The target was the 3-hydroxyacyl-[acyl-carrier-protein] dehydratase FabZ from Dechloromonas aromatica.

Target sequence: MDIIEILEHLPHRYPFLLVDRVLEIEPGKSIHAYKNVTINEPFFVGHFPHHPVMPGVLIMEALAQAAGILSFKSMDEKPSPDTVFYFAGIDEARFKKPVMPGDQLHLHIEIERQMRGVWKYKAEARVDGQLAASAKLMCAKRDL

Starting minibinder sequence: SLFKKKFASKEMVSYFLKLLLSLAKSISKDDPEKFKKYEDKIKKFDEEHKKKGVTDLELLKFMFNLFN

All structures and binding outcomes described here are computed predictions, and none was measured in an experiment.

## Variant 1: three edits in helix 1

The binder edits L19->Y, S22->N and L23->A left predicted binding about the same. Originally, L19 and L23 lay against target V57 and I90, and S22 hydrogen-bonded to the target I90 backbone. The edited binder sat differently: Y19 hydrogen-bonded to the backbone of target P15 and touched target F16 and P42, while A23 also met target P15. These new contacts may have offset the lost ones. The starting design remained the baseline.

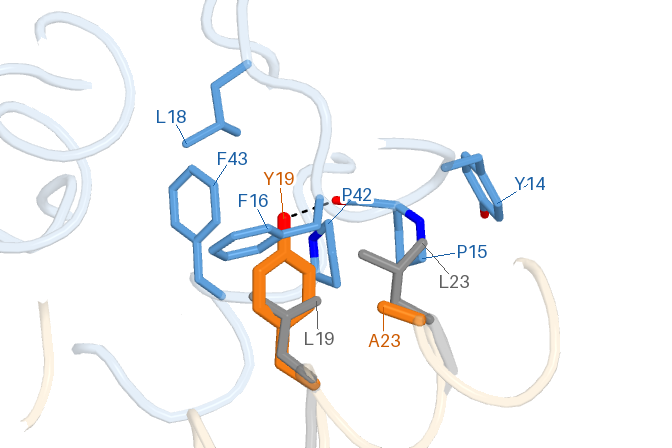
L19->Y and L23->A near target P15, F16 and P42, with the old binder overlaid on the new pose, old side chains gray, new ones orange and target residues blue. Only one of the repeated predictions is pictured each time, with dashes for its possible hydrogen bonds; the description keeps to bonds found in a majority of the models.

## Variant 2: positions 16, 56 and 61

With F16->Y, D56->Y and K61->I, predicted binding was weaker. Binder F16 had rested against target F16 and E61, and D56 against target P15 and F16, while K61 had no consistent partner. The variant could not be placed reliably. A partly buried hydroxyl at 16 or extra bulk at 56 could have been responsible.

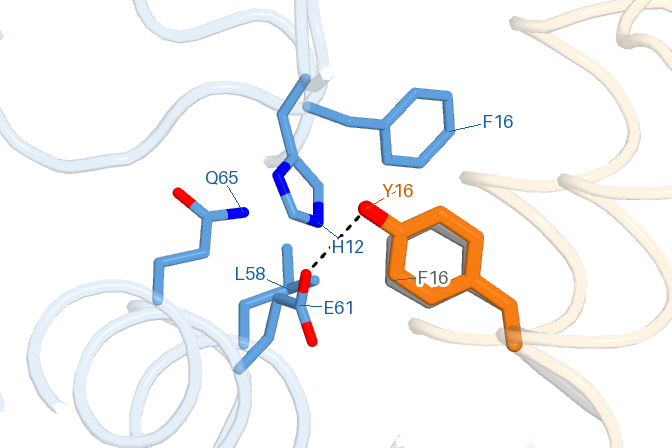
F16->Y beside target F16, L58 and E61.

## Variant 3: arginine at 22

On its own, S22->R had an essentially neutral predicted effect. Serine had hydrogen-bonded to the backbone of target I90, whereas the longer arginine bonded to that of target A88. Binder L23 and S26 lost contact with target I90, and F64 gained target P49. It looked like an even trade, and the edit was not kept.

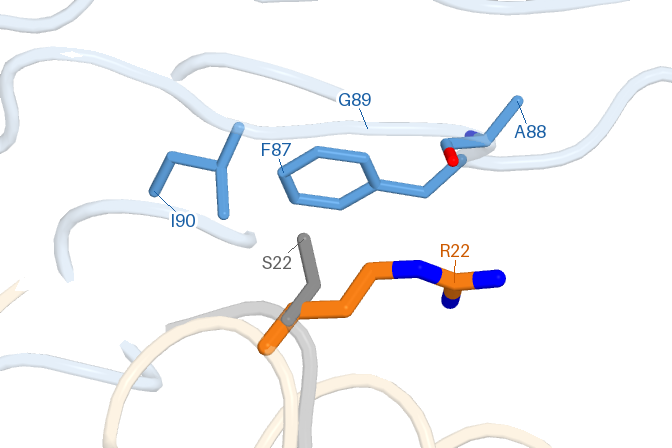
S22->R alongside target F87, A88, G89 and I90.

## Variant 4: tryptophan at 67

F67->W, in the binder's C-terminal loop, weakened predicted binding. The phenylalanine had only grazed target V57, yet with tryptophan no dependable binding mode emerged. The larger ring may have been hard to accommodate, but so light a contact does not explain the result.

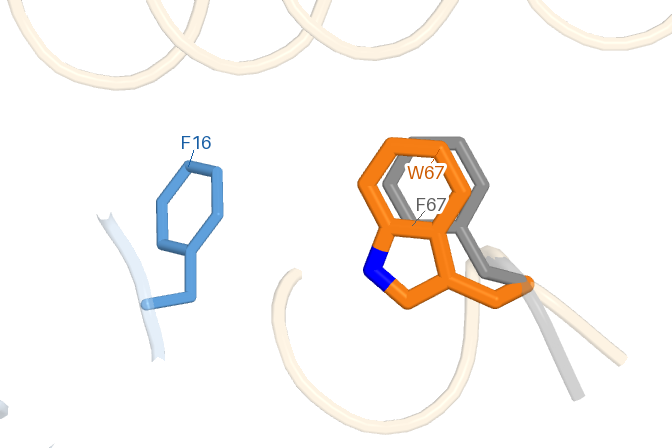
F67->W with target F16, the old binder overlaid on the new pose.

## Variant 5: positions 19, 26 and 57

The predicted effect of L19->F, S26->A and L57->A was probably negative. Binder L19 had fitted among target V57, E61, F87 and I90, S26 had hydrogen-bonded to the backbone of target E92 and A93, and L57 had touched target V45. The new placement was uncertain. Losing the serine hydroxyl or fitting a rigid ring into the leucine's site might have unsettled it.

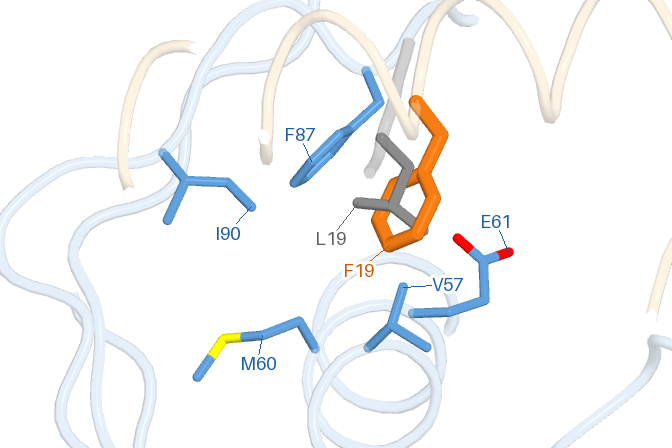
L19->F among target V57, E61, F87 and I90.

## Variant 6: positions 12, 23 and 60

Combining M12->F, L23->Y and L60->F probably made predicted binding weaker. All three original side chains had met hydrophobic surface: M12 at target F16, L23 at target V57, I90 and F95, and L60 at target P15, F16, P42 and F43. The variant had no well-defined position on the target, perhaps because aromatic rings were too bulky for at least one of these sites.

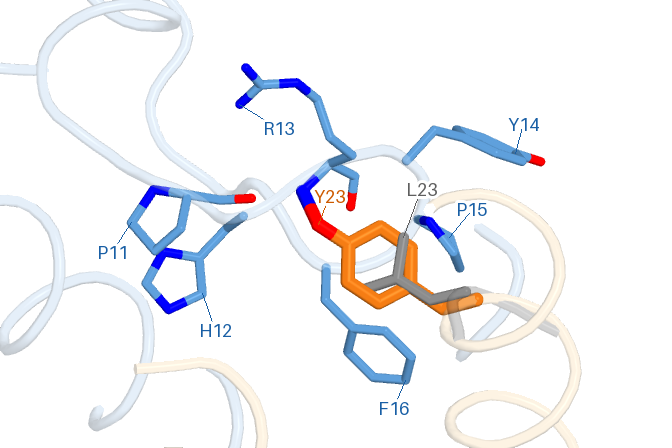
L23->Y near target Y14, P15 and F16, with the old binder superimposed on the new pose.

## Variant 7: positions 16, 22 and 61

F16->W, S22->N and K61->W together had a negative predicted effect. They enlarged the ring that had faced target F16 and E61, replaced the serine bonded to target I90, and added a large aromatic where there had been no stable contact. Crowding at 16 was plausible, but the modelled complex was too uncertain to show it.

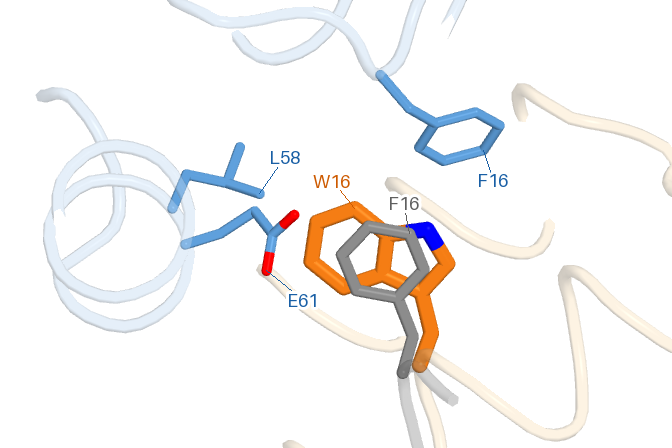
F16->W next to target F16, L58 and E61.

## Variant 8: positions 16, 19 and 56

After F16->L, L19->F and D56->Y, predicted binding was probably weaker. The first two edits swapped side chains on neighboring turns of helix 1, facing target F16, V57 and E61, and no reliable arrangement resulted. Shape may have mattered more than overall hydrophobicity there, although the tyrosine at 56 could also account for the outcome.

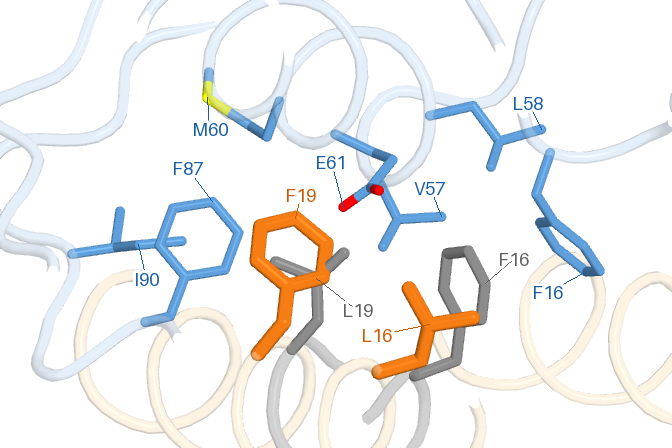
L19->F and F16->L amid target F16, V57, E61 and F87.

## Variant 9: tyrosine at 56

Tried alone, D56->Y probably had a negative predicted effect. The aspartate in helix 3 had lain against target P15 and F16. A ring might seem a good partner for both, but the binder no longer docked convincingly, suggesting that tyrosine was too large. This edit could therefore have contributed to the outcomes of variants 2 and 8.

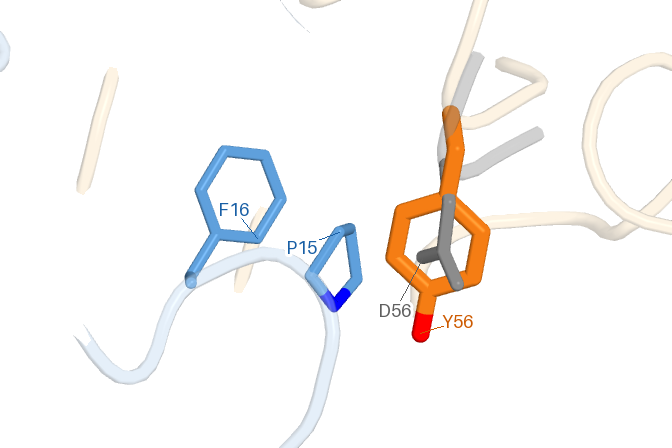
D56->Y beside target P15 and F16.

## Variant 10: three edits in helix 3

D56->L, E58->D and F64->K made predicted binding far stronger. L56 only brushed target F16, and position 58 had no consistent contact before or after. Where F64 had rested on target P55, K64 lightly touched target F43, H47, P49 and P55. Elsewhere, binder F16 gained target L58 and S26 gained target D91, while L19 lost target E61 and L59 lost target F16.

Leucine may have spared the cost of holding a charge against a nonpolar patch, without tyrosine's bulk. Still, these modest contact changes do not fully explain so large a gain, and no edit was isolated. All three entered the new baseline.

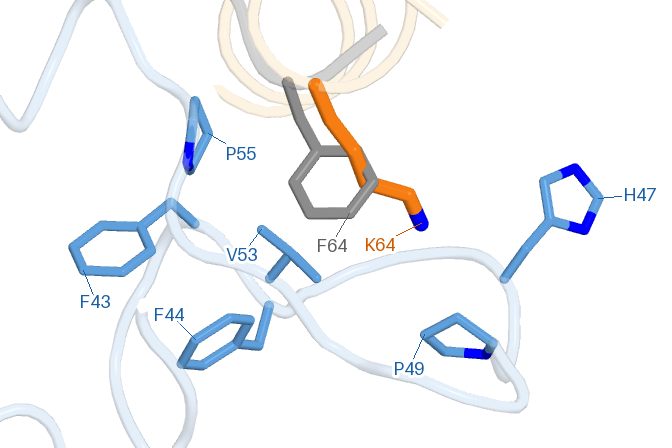
F64->K near target F43, H47, P49 and P55.

## Variant 11: positions 26, 27 and 63

With S26->F, I27->N and M63->L, predicted binding became far weaker. Phenylalanine could not reproduce the serine's hydrogen bonds to the backbone of target E92 and A93. Asparagine put a polar group where I27 had met target F95, and leucine shortened a flexible side chain that had reached target F16, P55, V57 and L58. Any of these could explain why the binder's placement became unreliable.

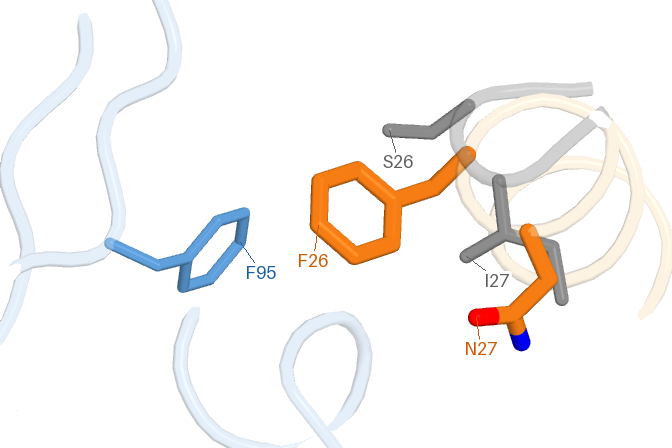
S26->F and I27->N with target F95, the old binder overlaid on the new pose.

## Variant 12: positions 19, 22 and 57

The predicted effect of L19->I, S22->L and L57->S was negative. I19 kept target V57 and F87 but no longer reached I90. L22 spread along target residues 87 to 90, giving up the serine's hydrogen bond to the I90 backbone, and S57 hardly reached target V45. Binder K18 gained a bond to the target F87 backbone, but apparently the new contacts did not make up for those lost.

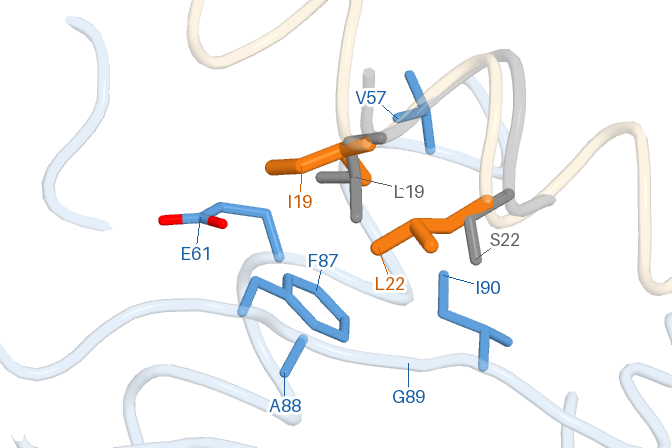
L19->I and S22->L by target V57, F87, A88 and I90.

## Variant 13: positions 14, 20 and 49

S14->Q, L20->A and H49->N gave stronger predicted binding and were carried forward. Neither position 14 in helix 1 nor 49 in helix 2 engaged the target consistently, and A20 kept only a trace of the leucine's contact with target V57. Meanwhile, binder L19 regained target E61, S22 regained target F87, and F3 shifted from target V45 to P15. A smaller residue at 20 may have let helix 1 settle more closely, or glutamine may have stabilized that helix.

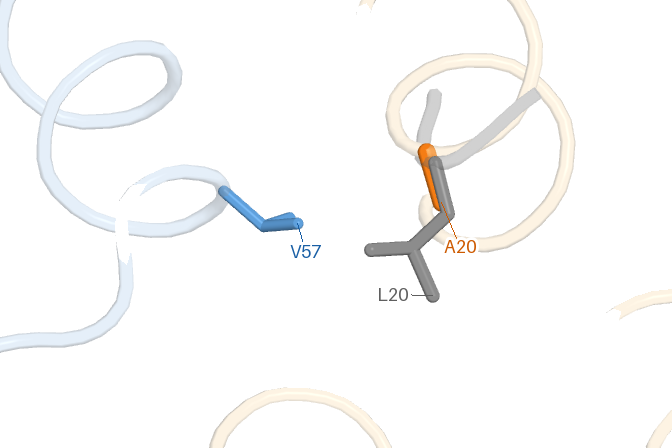
L20->A beside target V57.

## Variant 14: alanine at 16, tyrosines at 19 and 56

F16->A, L19->Y and L56->Y had a strongly negative predicted effect. Alanine removed the ring that had met target F16 and E61. The tyrosines replaced one leucine seated among target V57, E61, F87 and I90 and another touching target F16. No trustworthy complex emerged, possibly because the edits left a hollow in one place and crowding in others.

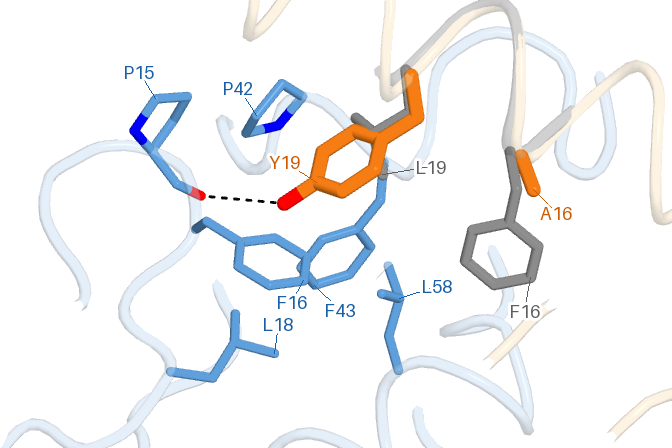
L19->Y and F16->A near target P15, F16 and P42, with the old binder superimposed on the new pose.

## Variant 15: aspartate at 57

The single edit L57->D strengthened predicted binding and joined the baseline. Leucine had touched target V45, whereas aspartate had no lasting target contact, so the contacts do not explain the gain. An acidic residue near the start of helix 3 might have suited the helix dipole or an exposed position. Either way, the hydrophobic contact with target V45 was dispensable.

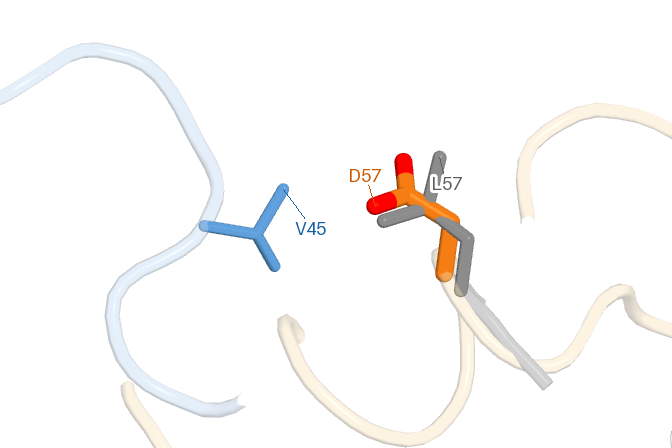
L57->D shown with target V45.

## Variant 16: positions 15, 18 and 64

Under Y15->W, K18->I and K64->M, predicted binding was about unchanged, and the baseline stayed. W15 preserved the hydrogen bond to target E61 and extended to target F85 and Y86. I18 exchanged a bond to the target F87 backbone for nonpolar contact with F87 and A88. M64 met target F43 and made a backbone hydrogen bond to target H47. Losses elsewhere, including binder F16's contact with target L58, may have cancelled these additions.

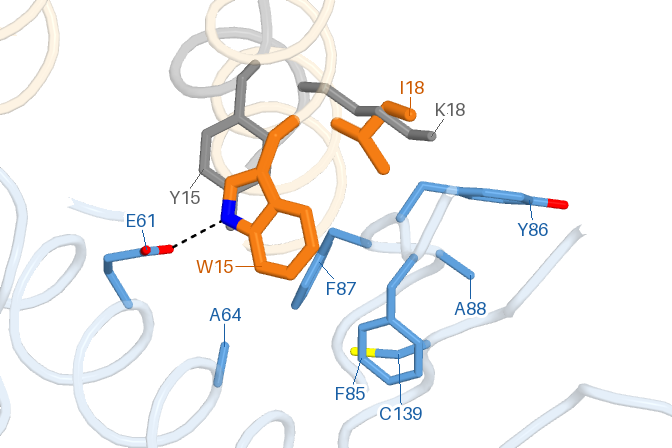
Y15->W and K18->I near target E61, F85, Y86, F87 and A88.

## Variant 17: positions 12, 16 and 23

M12->S, F16->I and L23->Y left predicted binding much weaker. The first two edits shrank side chains that had covered target F16. The third put a large ring with a polar tip where leucine had nestled among target V57, M60, I90 and F95. The binder's position became uncertain, plausibly because both hydrophobic patches were disturbed at once.

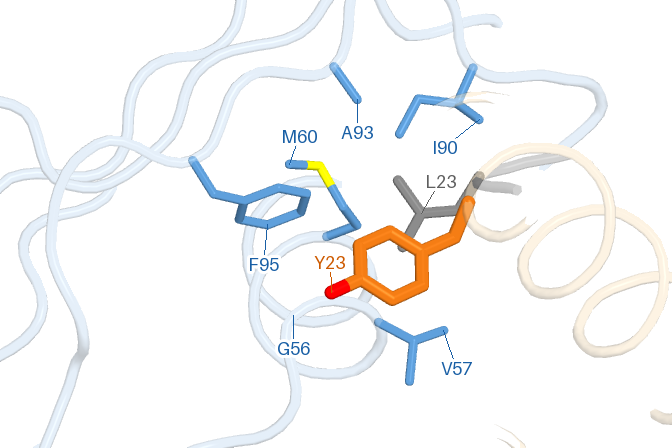
L23->Y among target V57, M60, I90 and F95.

## Variant 18: positions 22, 23 and 64

For S22->Y, L23->A and K64->F, the predicted effect was large and negative. The binder moved, leaving Y22 and A23 near target Y14, while F64 lay among target H12, E61, F85 and F87. Removing the serine's hydrogen bond and the leucine's hydrophobic anchor may have released helix 1 from target I90. Variant 1 had also moved when both were replaced, though without a predicted loss against its weaker baseline.

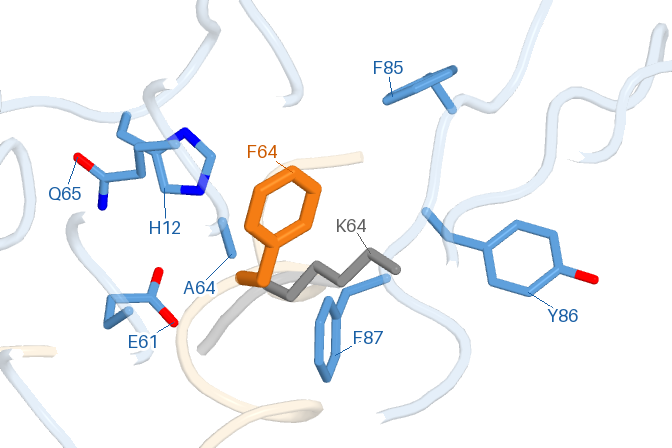
K64->F near target H12, E61, F85 and F87, with the old binder overlaid on the new pose.

## The resulting design and what the predictions favored

Variant 15 was the best overall, with far stronger predicted binding than the start and a confidently modelled interface. It carried S14->Q, L20->A, H49->N, D56->L, L57->D, E58->D and F64->K.

Final sequence: SLFKKKFASKEMVQYFLKLALSLAKSISKDDPEKFKKYEDKIKKFDEENKKKGVTLDDLLKFMKNLFN

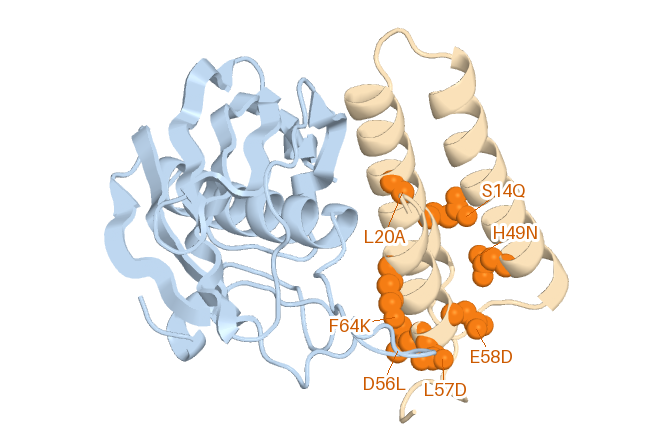
The whole final complex, with the target pale blue, the binder pale orange and side chains that differ from the start as orange spheres.

The predictions favored hydrophobic side chains of matching size over two target patches. Binder M12, F16, L56, L59, L60 and M63 gathered around target F16, with binder F3 covering nearby target Y14, P15 and P42. Leucines at 19 and 23 together occupied the surface formed by target V57, M60, F87, I90 and F95.

Polar contacts ran alongside. Binder Y15 hydrogen-bonded to target E61, while K18, S22 and S26 bonded to the target backbone between F87 and A93. Small hydrogen-bonding residues suited 22 and 26, although arginine was tolerated at 22, as were tryptophan at 15 and isoleucine at 18 in combination. Aspartate was favored over leucine at 57, the only gain traced to a single edit. Alanine at 20, leucine at 56 and lysine at 64 were supported only as parts of combinations.

The predictions argued against tryptophan at 67 and probably tyrosine at 56. They also disfavored combinations that replaced binder F16 or S26, and no variant with an aromatic at 19 or 23 improved predicted binding.